The target is the universal stress protein NhaX from Dialister micraerophilus, possibly a single domain of the full protein.

Target sequence: MIMEGGIQMLNYKNILVPYDGSDHARKALEHAIDLAQCSKECKMYIATIFSKAKALKHSEEKSVEELRQIAKDELEKAAAKVPETVKKETIFLEGEPRPELLMLAEEHNCDLIVMGSRGLGPIEGILMGSVSSYLVSHSKAQVYIIK

The site combines the target's last β-strand with a neighboring helical surface. The strand offers backbone hydrogen bonds, and the helix presents mostly small side chains. The starting binder is a 93-residue minibinder.

Starting sequence: SLLSFLFGGGGIPVEIPPIDDDDGDLLEEHLDKFFQIFDDHPESSAEYSILLQKDPKTGQPNVPIAFDIDEDSEEDYKVVAKVKELAAKLREQ

At the outset, the binder's first strand pairs with the target's, joining binder Y48, I50 and L52 to target K147, I145 and V143 through their backbones. The binder's second helix lies across target G129, S130 and S133, while its first helix reaches target L35 and Y144. All structures here are predicted, and every outcome is computed from them, not measured. Each variant introduces substitutions into the running best, initially the starting binder, and is compared with it.

The first variant, S49P, comes out behind in the prediction. Binder S49 sits in the pairing strand and rests against target Y144, whereas the proline version has no reliable docked position. Proline lacks an amide hydrogen and restricts the backbone, so it probably distorts the strand.

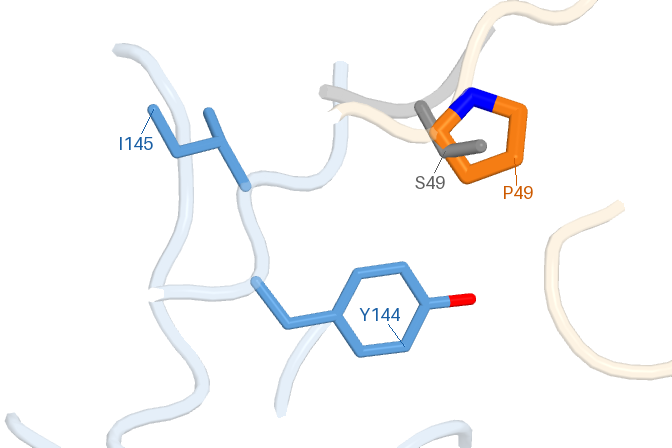
Binder substitution S49P beside target Y144 and I145, with the old side chain in gray, the new one in orange and target residues in blue. Dashes in these pictures mark polar contacts in a single prediction; only those that persist from model to model count as bonds in the text.

L31R is predicted to be severely damaging. Binder L31, in the second helix, lies against target G129 and S133, and with arginine the complex can no longer be modelled with confidence. A likely reason is that this close approach leaves little room for a long side chain and little water for its charge.

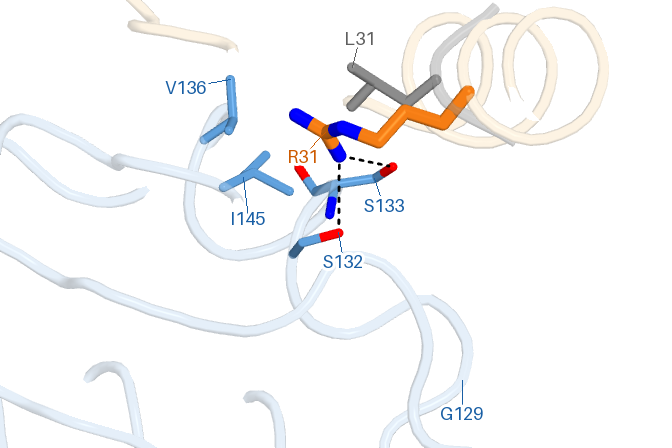
Binder L31R with target G129, S132, S133, V136 and I145.

Together, L2K and G9R are predicted to be tolerated, with essentially no change. In the binder's first helix, L2 contacts target L35 and Y144 and makes a backbone hydrogen bond to the latter; lysine meets target H31 instead. Binder position 9, in a loop, has no lasting contact as either residue. The original L2 contacts thus appear dispensable, and the starting binder remains the running best.

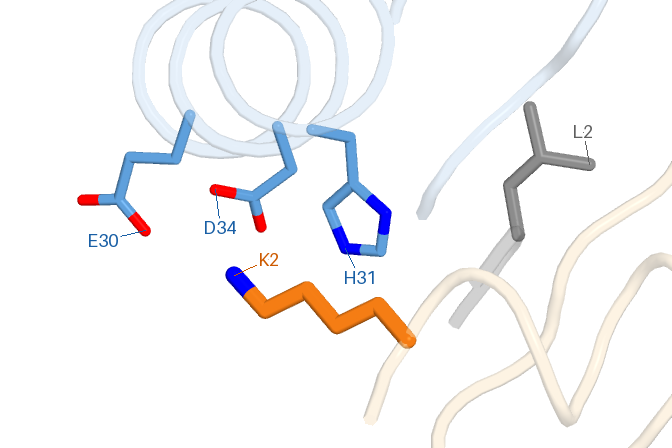
Binder L2K near target E30, H31 and D34, with the old binder superimposed on the new pose.

With D39F and P61F, the modelled interaction gets much stronger. Binder D39, in the second helix, gives up a salt bridge with target R118, and the phenylalanine finds no consistent partner. In the binder's second strand, P61 touches target V136, while F61 covers both V136 and S137. Binder Q53 also settles against target Q142, although a few contacts elsewhere disappear. Broader coverage by the ring at 61 is a plausible explanation, but neither substitution is tested alone. Both are carried forward in the new running best.

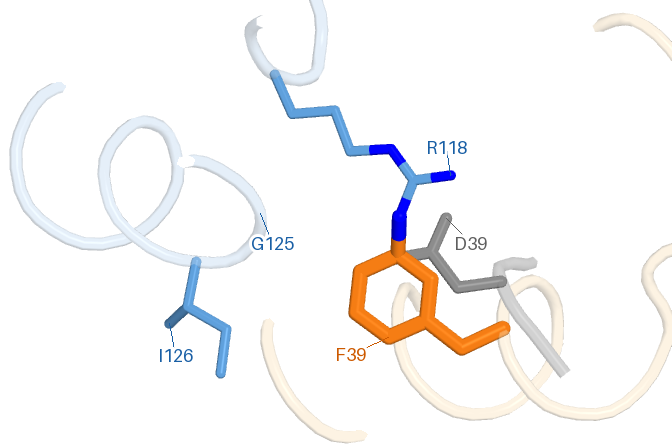
Binder D39F with target R118, G125 and I126, the old binder overlaid on the new pose.

F61W is strongly disfavored by the calculation. Tryptophan touches the same target residues as phenylalanine, V136 and S137, but binder K54 loses its hydrogen bond to the backbone of target S137. The larger ring may crowd this corner, so that extra surface comes at the expense of fit.

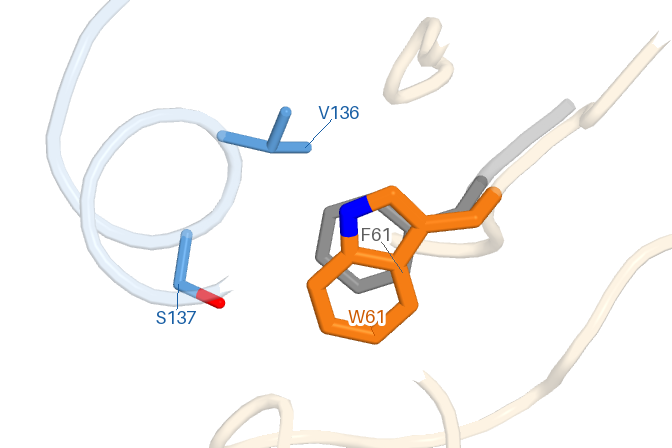
Binder F61W against target V136 and S137.

S45E leaves the prediction about level. Binder S45 lies in a loop without a regular partner, and glutamate only grazes target K147. Opposite charges that meet so loosely, presumably surrounded by water, can be expected to add little. The substitution is not retained.

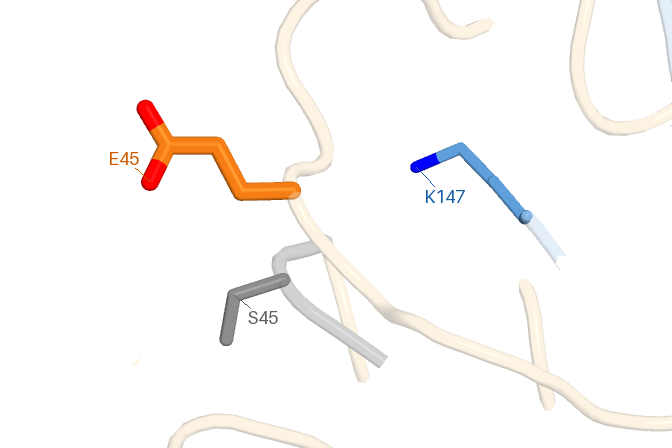
Binder S45E near target K147.

The variant combining E28N and Q53L falls far behind in the prediction. In the second helix, binder E28 lies on target G129 and S130, contacts that the shorter asparagine does not maintain. Leucine at binder position 53 still meets target Q142, as glutamine did. The binder shifts, gaining contacts through its first helix but losing those of its L27, A46 and L52 with target S133, K147 and S132, respectively. A loosened hold on the target helix could explain the result, though either substitution may contribute.

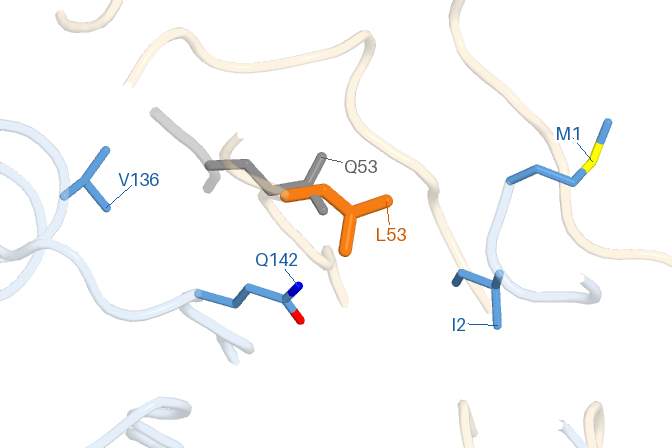
Binder Q53L with target M1, I2, V136 and Q142.

K84R makes no appreciable difference to the calculation. This position in the binder's third helix has no persistent target contact before or after, and the positive charge is conserved. The running best keeps lysine.

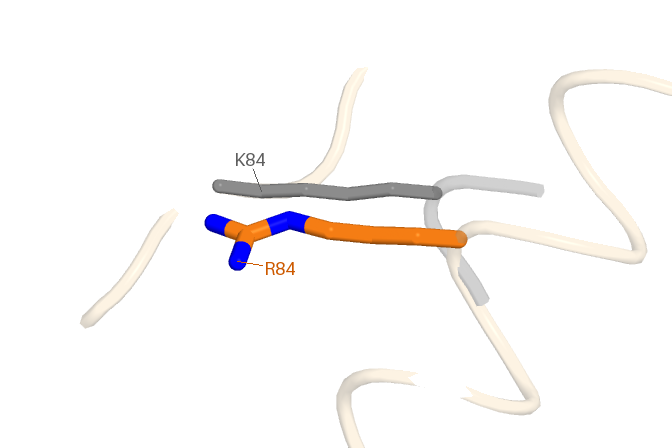
Binder K84R, with no target residue near enough to be drawn.

Y48M is predicted to be tolerated, without a clear gain. Methionine preserves both the backbone pairing and the side-chain contact that binder Y48 makes with target K147. Nearby, binder A46 loses its hydrogen bond to K147, while binder E47 gains contact with target I146. Strand pairing uses main-chain atoms, which may be why the aromatic ring is replaceable. Tyrosine stays in the running best.

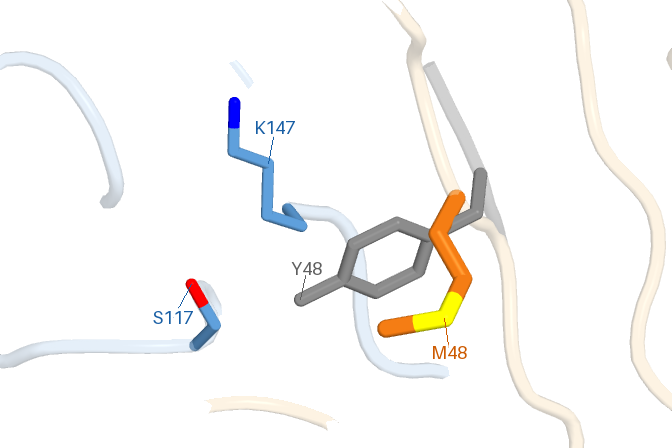
Binder Y48M beside target S117 and K147.

When L51H is combined with Q53V, the modelled interaction gets weaker. Binder L51, in the pairing strand, lies against target Y144; histidine instead contacts and hydrogen-bonds to target Q142. Valine at binder position 53 keeps its contact with Q142. The new hydrogen bond may be poor compensation for nonpolar packing against the tyrosine ring, although the valine's share is unknown.

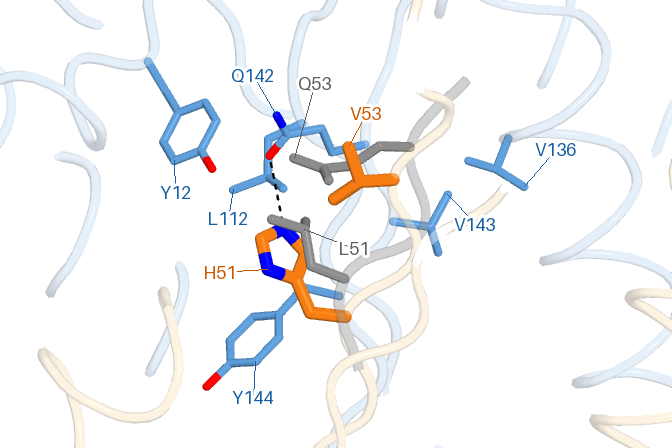
Binder L51H and Q53V with target Y12, L112, V136, Q142, V143 and Y144.

The calculation heavily disfavors the pair L51I and L52K. Isoleucine at binder position 51 only brushes target Y144 and its neighbors. Binder L52 nestles among target S132, V136, V143 and I145; of these side-chain contacts, lysine keeps only V136, while hydrogen-bonding to the backbone of target V136 and S139. Strand pairing with V143 survives, but the binder moves and its L27, E28 and K54 lose contacts with the target helix. Placing a charge in a largely hydrophobic pocket is probably costly, and the poorer packing at 51 may add to the cost.

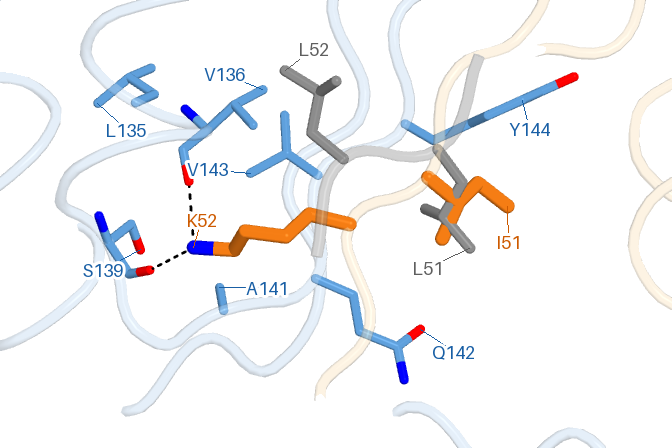
Binder L52K and L51I with target L135, V136, S139, A141, Q142, V143 and Y144.

G24T with E28S comes out behind in the prediction. Binder G24, in a loop, scarcely reaches the target, whereas threonine contacts target S133 and hydrogen-bonds to S137. Serine at binder position 28 retains target S130 and bonds to its backbone, but loses G129. The added contacts do not explain the decline. Both variants that shorten E28 fare worse, though each carries a second substitution.

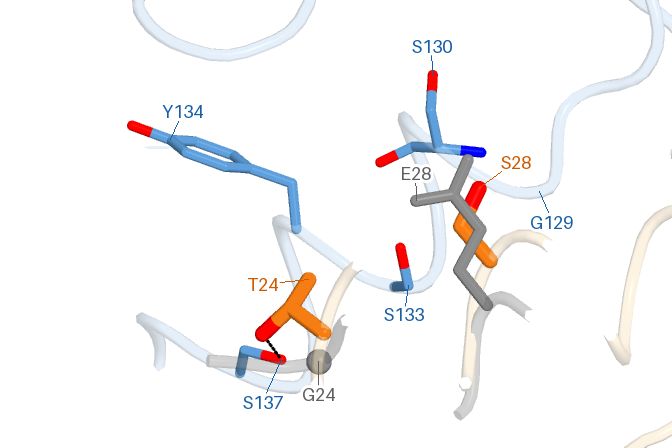
Binder E28S and G24T with target G129, S130, S133, Y134 and S137.

L51K on its own is predicted to be very damaging. The binder side chain leaves target Y144 for Q142, and binder K54 loses its bond to target S137. New contacts from the binder's first helix do not make up the difference. This variant isolates position 51 and supports the inference that leucine's fit against Y144 matters, since histidine, isoleucine and lysine all reduce that contact.

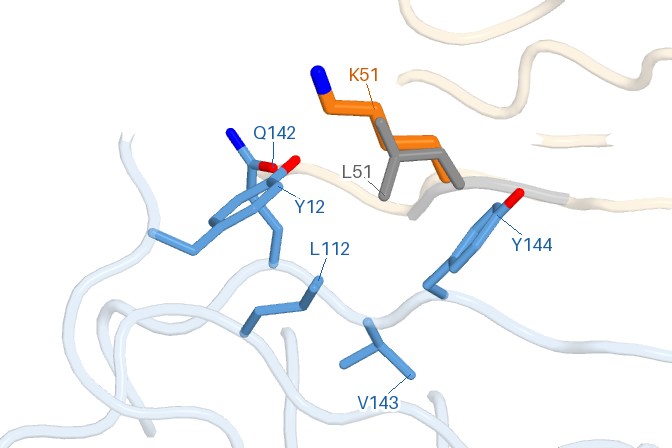
Binder L51K with target Y12, L112, Q142, V143 and Y144.

With F35L and L52Y, the modelled interaction becomes far weaker. Binder F35, in the second helix, lightly touches target S117, G129 and I145, and leucine retains only a glancing contact with S117. Tyrosine at binder position 52 keeps the strand pairing and meets target V136 and I145, but no longer packs against S132 or V143. The binder shifts, and again its L27, E28 and K54 lose their original helix contacts. Tyrosine may be too bulky for a pocket that suits leucine, although the smaller residue at 35 could also be responsible.

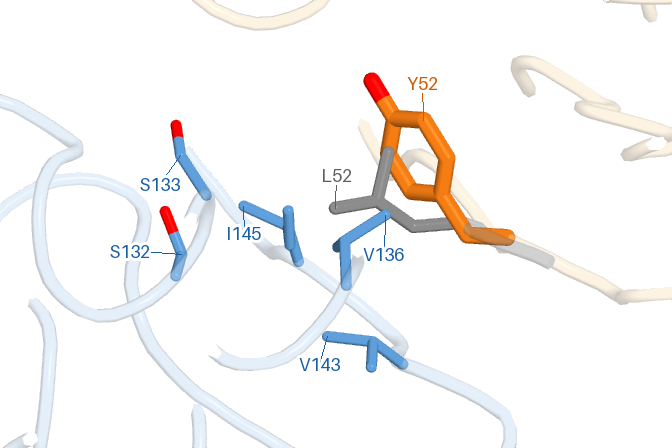
Binder L52Y with target S132, S133, V136, V143 and I145.

G24N together with I50W ranks far behind in the prediction. Binder G24 has only faint contacts with target S133 and S137, while binder I50 pairs with the backbone of target I145. The variant yields no trustworthy docked structure, so there are no new contacts to examine. Tryptophan might disrupt packing around the strand, or the loop might need glycine's flexibility.

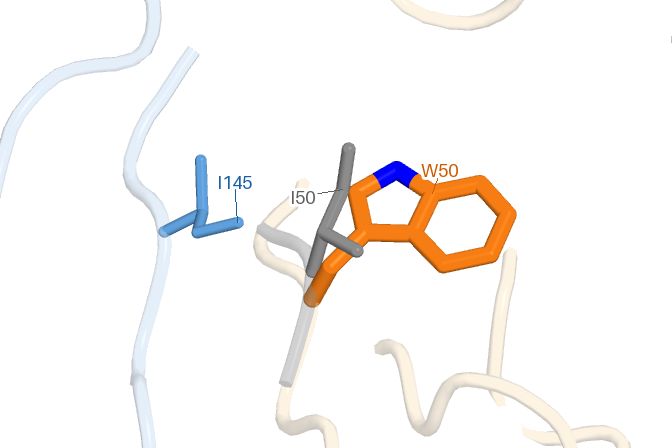
Binder I50W beside target I145.

D32T is predicted to be advantageous. Binder D32, in the second helix, hardly reaches target I126, whereas threonine packs against it. Along the same helix, binder F35 gains contact with target G125, and binder F39 now rests on target G121 and P122. Replacing a carboxylate with a small, uncharged side chain bearing a methyl group probably lets this helix settle onto the nonpolar patch. The variant becomes the running best.

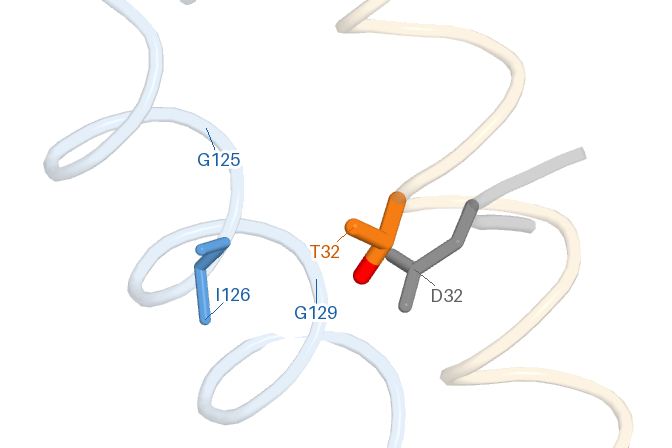
Binder D32T with target G125, I126 and G129.

The best design overall carries D32T, D39F and P61F. It comes out far ahead of the starting binder in the prediction, and its interface is modelled with confidence.

Final sequence: SLLSFLFGGGGIPVEIPPIDDDDGDLLEEHLTKFFQIFFDHPESSAEYSILLQKDPKTGQFNVPIAFDIDEDSEEDYKVVAKVKELAAKLREQ

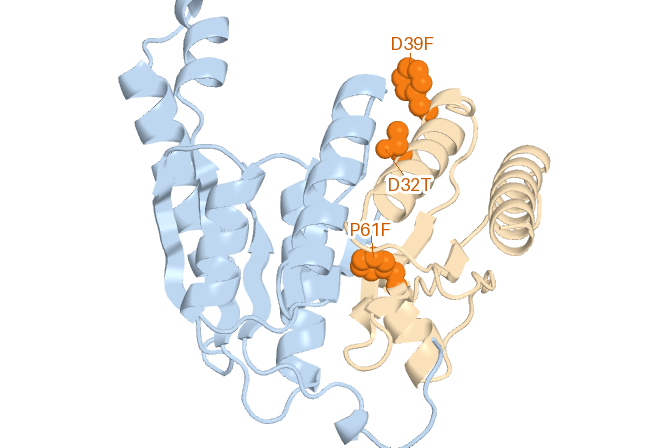
The final complex, with the target in pale blue, the binder in pale orange and side chains that differ from the start as orange spheres.

For this target, the predictions favor an undistorted binder strand paired through positions 48, 50 and 52 with target K147, I145 and V143. Leucine suits position 51, against target Y144, and position 52, in the pocket formed by target S132, V136, V143 and I145. At binder position 61, phenylalanine is preferred to tryptophan over target V136 and S137, with binder K54 bonded to the S137 backbone. In the binder's second helix, the favored design keeps E28 and L31 and uses threonine at 32 and phenylalanines at 35 and 39 to cover target G121, P122, G125 and I126. Binder positions 2, 9, 45 and 84 and the side chain at 48 accept the substitutions tried.

The calculations argue against proline at binder position 49 and positive charge at 31 or 51. Less certainly, because those substitutions come in pairs, they also disfavor lysine or tyrosine at 52, tryptophan at 50, shortening E28 and replacing G24. Throughout, close nonpolar fit around the paired strand is predicted to serve better than extra bulk or additional hydrogen bonds.